# Side-chain swaps in a minibinder against a Nonomuraea luciferase domain-containing protein

The target is a luciferase domain-containing protein from Nonomuraea, possibly just one domain of it.

Target sequence: MARAVAELRSWPALAVSDTRRGLTFAVRGTEILRLTGHDEVQVRLTAPAIDRLQPYLRECDQVQACQDRAWVAVHVDATPDLELLLALASVAIKEHVA

Starting minibinder: MTKETLIKIVASLLRDMGAPNITEKDAEKFVEDMARKYGFDLNDLEDRDKILITIFVQRKKGVKYEDLEEEIEKFDKIINN

All the structures and binding effects described here are computed predictions, and none has been measured.

## Around the target's Tyr56

The first step, F40W, is predicted to be harmless but brings no gain. The binder's Phe40 sits in a loop and only grazes the target's Tyr56, whereas the larger tryptophan packs against it. Elsewhere, the binder's Lys60 loses its salt bridge to the target's Asp81, which may cancel any benefit. The starting design remains the running best.

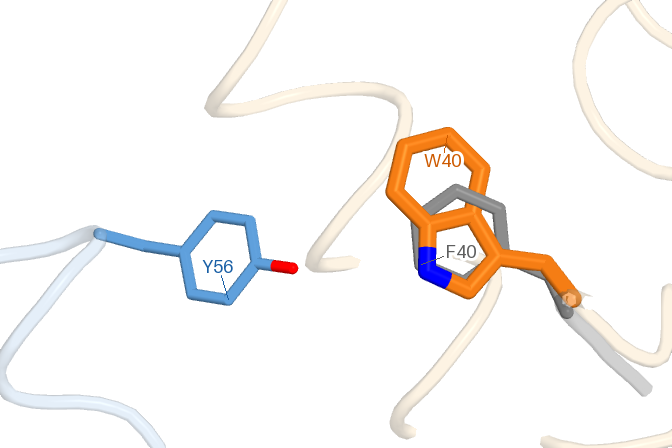
F40W beside the target's Tyr56, with the old side chain in gray, the new one in orange and the target in blue. In every panel, a dashed line is a polar contact in that particular model; the description keeps to bonds found in a majority of the models.

With I79M, the modelled interface deteriorates sharply. Ile79, on the binder's helix 4, rests against the target's Pro55 and Tyr56. The methionine variant cannot be placed reliably on the target, so there are no new contacts to compare. A compact, branched side chain may fit those rings better than a long, flexible one.

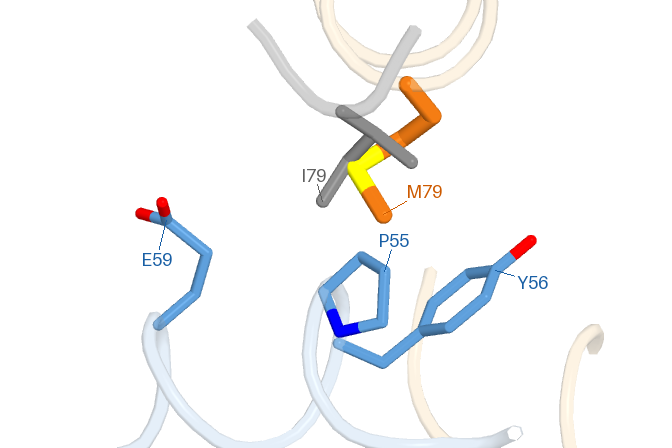
I79M with the target's Pro55, Tyr56 and Glu59.

K50W is predicted to be very harmful. Lys50, on the binder's helix 3, packs against the target's Leu53 and Tyr56, a reminder that lysine has a useful hydrocarbon stretch beneath its charge. The tryptophan variant has no dependable bound structure, so crowding by the bulky ring is only a guess.

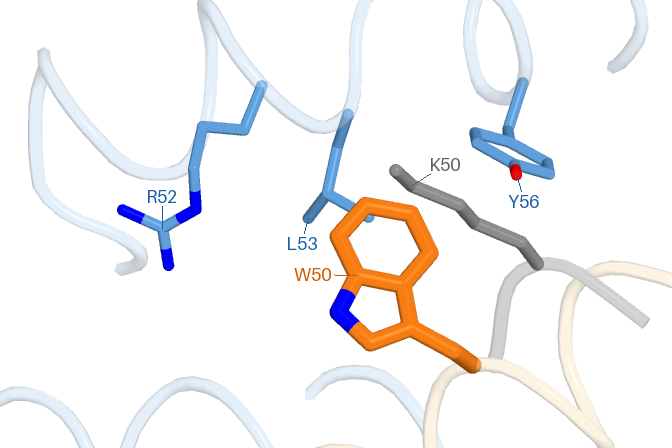
K50W with the target's Arg52, Leu53 and Tyr56.

The swap I79S is predicted to be harmful, though less so than methionine. Small, polar serine lacks the hydrocarbon that the binder's Ile79 lays against the target's Pro55 and Tyr56. Lost packing is a plausible cause, but this variant's placement is also uncertain. The starting design is kept.

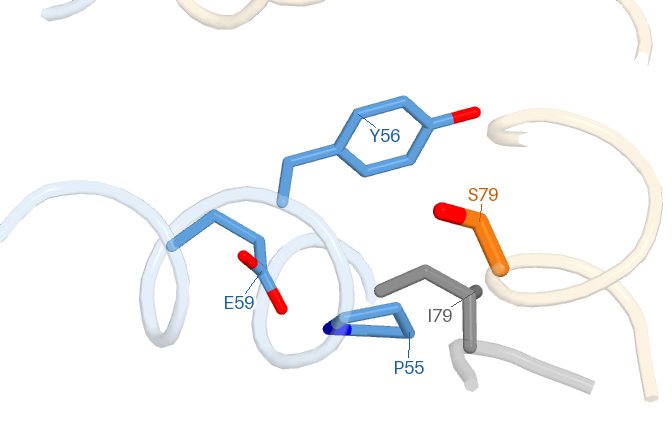
I79S with the target's Pro55, Tyr56 and Glu59.

## The target's Glu59 and the patch around Pro80

The modelled interface improves with I78K. On the binder's helix 4, Ile78 only brushes the target's Arg58 and Glu59. Lysine both lies along Glu59 and forms a salt bridge with it, which probably explains the gain: an underused hydrophobic position now complements an acidic neighbour. The binder's Asp49 and Arg59 lose their packing on the target's Val91 and Pro80, respectively, but I78K is carried forward into the running best.

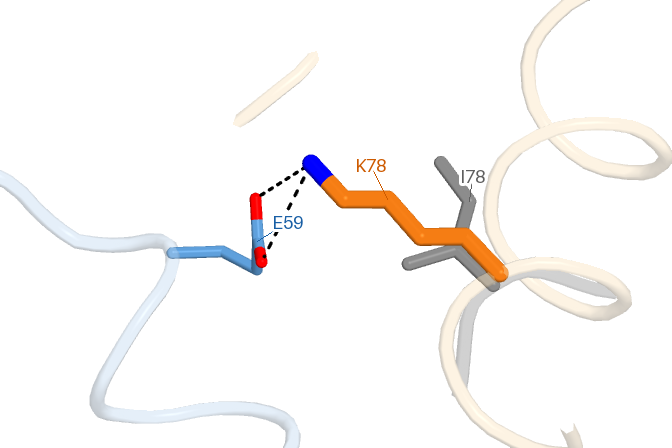
I78K beside the target's Glu59.

Next comes F56I, which is predicted to be very helpful. Phe56, on the binder's helix 3, contacts the target's Gln62, Pro80, Asp81 and Leu84. Isoleucine keeps the nonpolar partners, Pro80 and Leu84, and exchanges the others for Glu83.

The smaller side chain may let the whole helix seat better, since distant contacts change too. The binder's Glu46 gains packing on the target's Leu53 and a salt bridge to its Lys94, and the binder's Met1 settles against the target's Ser90. Against that, the binder's Leu45 and Asp49 give up some packing. The running best now carries I78K and F56I.

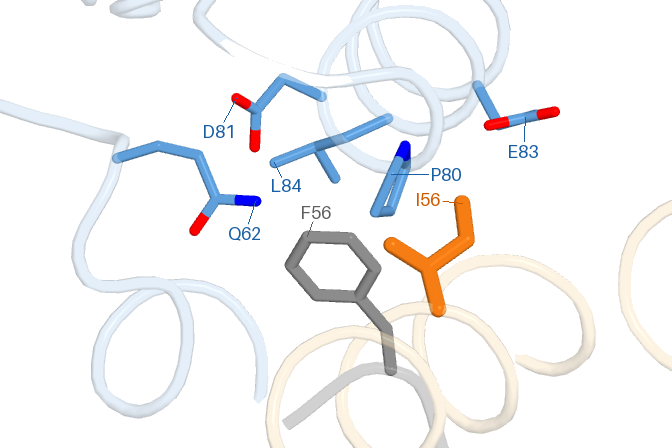
F56I among the target's Gln62, Pro80, Asp81, Glu83 and Leu84.

## Along the binder's helix 3

E46D makes the modelled interface deteriorate badly. The binder's Glu46 packs against the target's Arg52 and Leu53 and forms salt bridges with its Arg52 and Lys94, while sitting near the like charge of Glu95. Aspartate preserves those charge relationships but, being a methylene shorter, no longer touches Leu53.

The binder's Asp49 also trades a hydrogen bond to the target's Ser90 for a salt bridge to Lys94, and the binder's Met1 and Ile9 lose packing. Reach seems to matter here, since keeping the charge is not enough. Glu46 stays.

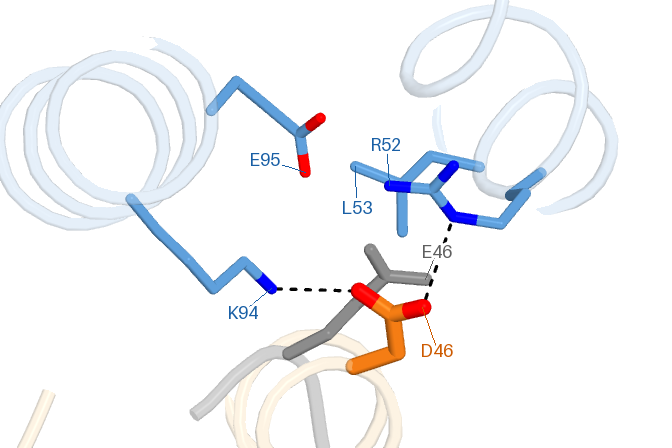
E46D with the target's Arg52, Leu53, Lys94 and Glu95.

R59H leaves the modelled interface about as good as before. The binder's Arg59 lies against the target's Pro80, which histidine scarcely reaches, but the binder's Leu13 now packs there and may compensate. The swap is not kept.

Some distant contacts also disappear: the binder's Met1 packing and Asp49 hydrogen bond with the target's Ser90, and the binder's Glu46 salt bridge with the target's Lys94. This group of Ser90 and Lys94 contacts can evidently go without a net predicted penalty.

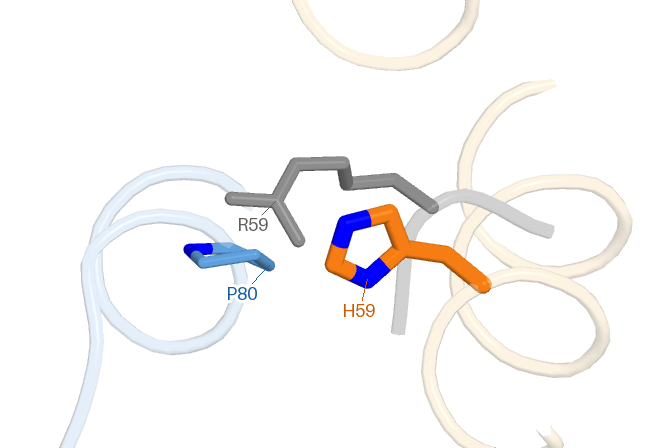
R59H beside the target's Pro80.

The I53V step is predicted to be harmful, and it is dropped. The binder's Ile53 spans the target's Tyr56 and Leu84. Valine holds on to Tyr56 and picks up the target's Cys60, but loses Leu84. The same Ser90 and Lys94 contacts vanish as with R59H, so the likelier cause is local: with one carbon less, valine fills this hydrophobic site less well.

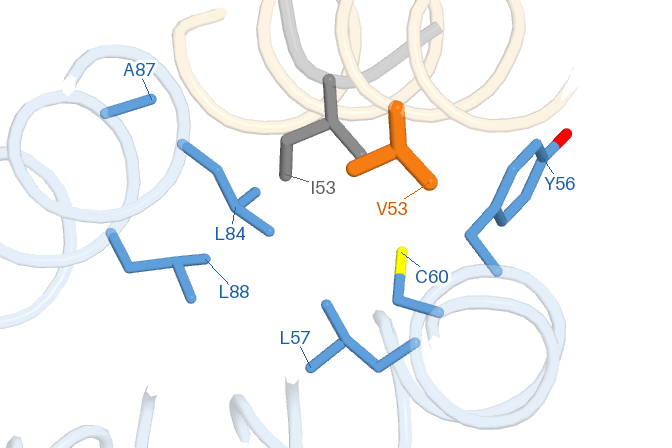
I53V among the target's Tyr56, Leu57, Cys60, Leu84, Ala87 and Leu88.

With K60Q, the modelled interface deteriorates greatly. The binder's Lys60 forms a salt bridge with the target's Asp81, while neutral glutamine hydrogen-bonds to the target's Gln62 instead. The binder's Ile53, Ile56 and Lys78 also lose packing on the target's Leu84, Pro80 and Glu59, respectively. The charge pair may therefore help hold the surrounding surfaces together in this design, and Lys60 is retained.

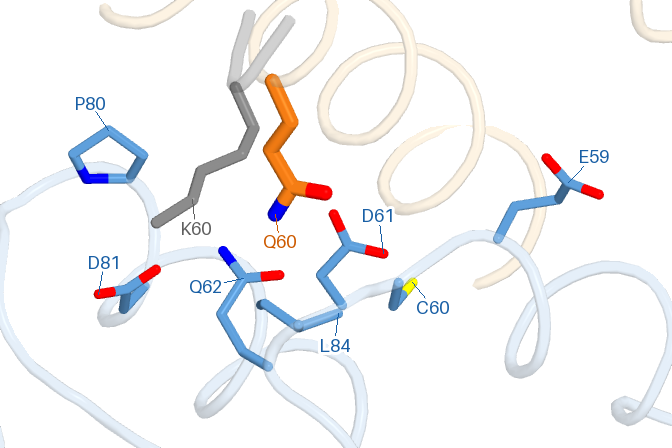
K60Q with nearby target residues, including Gln62, Pro80, Asp81 and Leu84.

## The acidic side chains of the target's Glu59 and Glu83

K78Y is predicted to be strongly harmful. Tyrosine on the binder's helix 4 still packs against the target's Glu59, but offers a hydrogen bond where lysine made a salt bridge. The shifts elsewhere largely resemble those of the neutral R59H step. This suggests that a rigid, uncharged ring is a poor substitute for a flexible cation here, even when it touches the same residue.

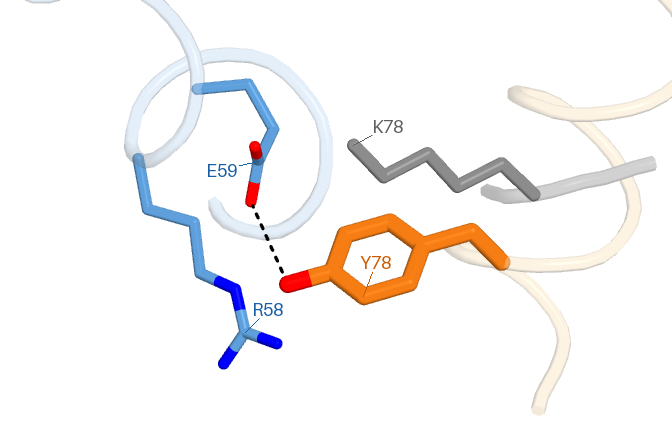
K78Y with the target's Arg58 and Glu59.

Reversing the charge with K78E makes the modelled interface deteriorate as well. Glutamate has no lasting contact with the target, as might be expected of an acid facing the target's Glu59. Both replacements point to the value of a positive charge, although the contacts do not explain why tyrosine fares worse than glutamate. The running best keeps Lys78.

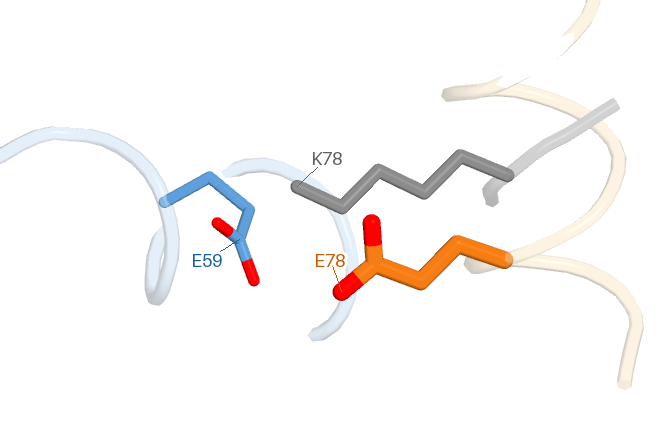
K78E beside the target's Glu59.

On the binder's helix 1, I9T is predicted to make no real difference. Isoleucine and threonine both pack against the target's Glu83, so a smaller, more polar side chain with similar branching appears to be enough. The Ser90 and Lys94 contacts lost with R59H drop out again, while the binder's Phe40 and Leu45 gain packing. The swap is not carried forward.

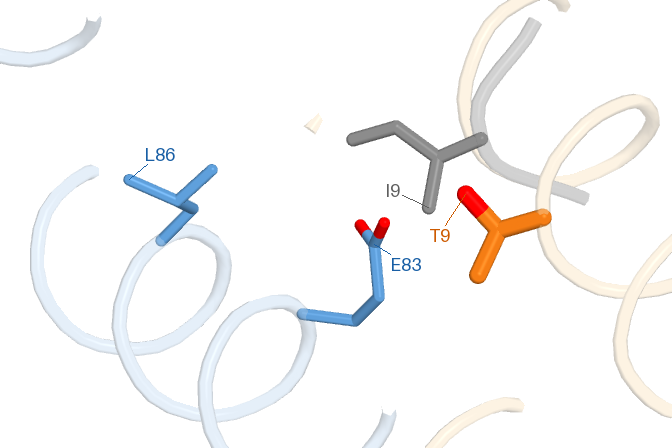
I9T with the target's Glu83 and Leu86.

## The target helices bearing Tyr56 and Ala87

The modelled interface deteriorates steeply with K50F. Phenylalanine touches the target's Leu53 and Tyr56, as the binder's Lys50 does, so the immediate partners do not explain the result. Nearby, the binder's Glu46 comes off the target's Leu53, and the binder's Ile53 shifts from the target's Leu84 to Ala87.

A new salt bridge between the binder's Arg59 and the target's Glu83 does not rescue the design. Taken with K50W, this suggests that an aromatic ring at position 50 disturbs the seating of helix 3. Lys50 stays.

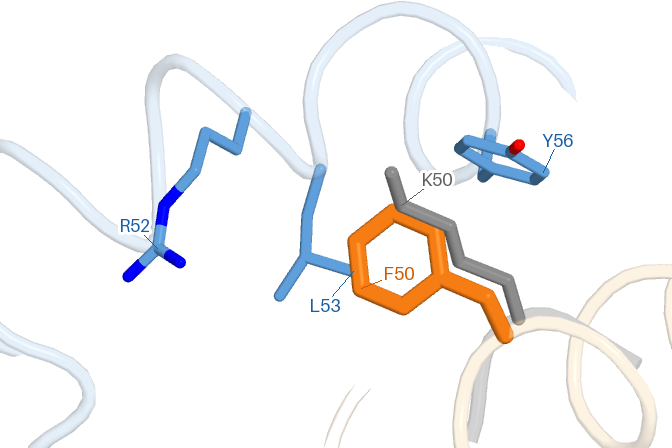
K50F with the target's Arg52, Leu53 and Tyr56.

I79Y is predicted to be very harmful. Tyrosine keeps the target's Pro55 but gives up Tyr56, packing instead against Arg58 and Glu59 and hydrogen-bonding to the latter. The binder's Lys61 gains a salt bridge to the target's Glu59, while the binder's Glu46 and Ile56 lose the target's Leu53 and Pro80, respectively.

The added polar contacts apparently cannot make up for the displaced packing. With methionine, serine and tyrosine all faring worse, isoleucine's particular shape seems to suit this position, and the running best is unchanged.

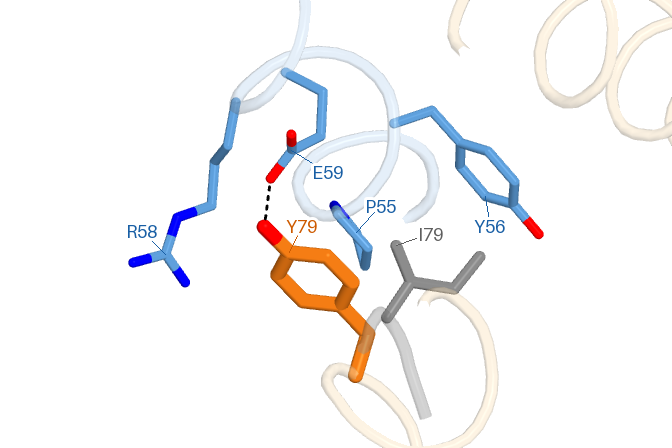
I79Y with the target's Pro55, Tyr56, Arg58 and Glu59.

With D49V, the modelled interface improves. In the running best, Asp49 on helix 3 hydrogen-bonds to the target's Ser90 and touches its Val91, whereas valine packs against the target's Ala87. A small hydrophobic group plausibly suits this mostly nonpolar stretch better than a carboxylate, which is costly to shield from water.

The binder's Met1 moves its packing from the target's Ser90 to Ala87, and the binder's Leu13 and Phe40 engage the target's Pro80 and Tyr56, respectively. The binder's Glu46 loses the target's Leu53 and Lys94, so the loss of Leu53 alone is unlikely to account for the E46D result. D49V is carried forward.

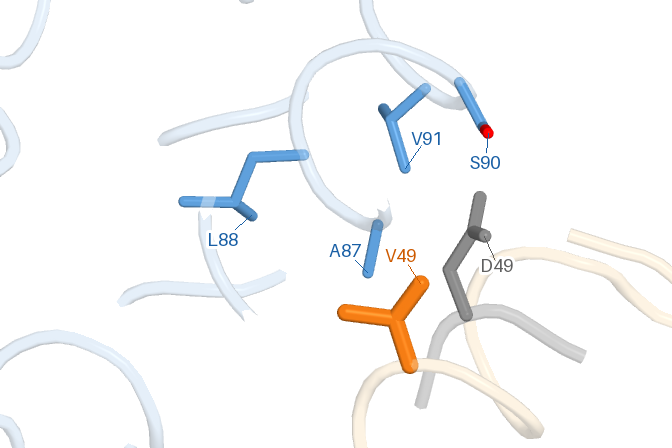
D49V with the target's Ala87, Leu88, Ser90 and Val91.

## The whole interface

The best design of the series combines D49V, F56I and I78K. Its interface is modelled with confidence and is predicted to be far better than that of the starting design.

Final sequence: MTKETLIKIVASLLRDMGAPNITEKDAEKFVEDMARKYGFDLNDLEDRVKILITIIVQRKKGVKYEDLEEEIEKFDKKINN

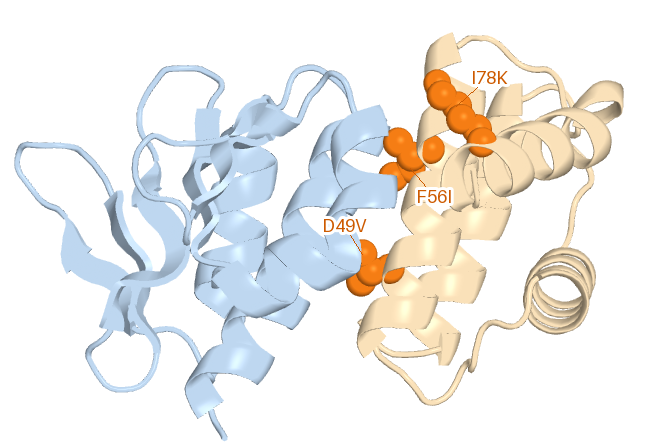
The final complex, with the target in pale blue, the binder in pale orange and the side chains changed by D49V, F56I and I78K as orange spheres.

The predictions favor a binder whose helices 3 and 4 present branched aliphatic side chains of closely matched size. The binder's Val49 meets the target's Ala87, Ile53 spans the target's Tyr56, Cys60 and Leu84, Ile56 covers the target's Pro80 and Leu84, and Ile79 sits on the target's Pro55 and Tyr56. The binder's Lys50, Phe40 and Phe75 complete the packing around that tyrosine.

Around this core, they favor long side chains of complementary charge: the binder's Glu46, Lys60 and Lys78 pair with the target's Arg52, Asp81 and Glu59, respectively. Binder positions 9, 40 and 59 each tolerate the one alternative tried, without gaining from it.

The models argue against aromatic rings at binder positions 50, 56, 78 and 79, shorter side chains at 46 and 53, methionine or serine at 79, aspartate at 49, and loss of the positive charge at 60 or 78.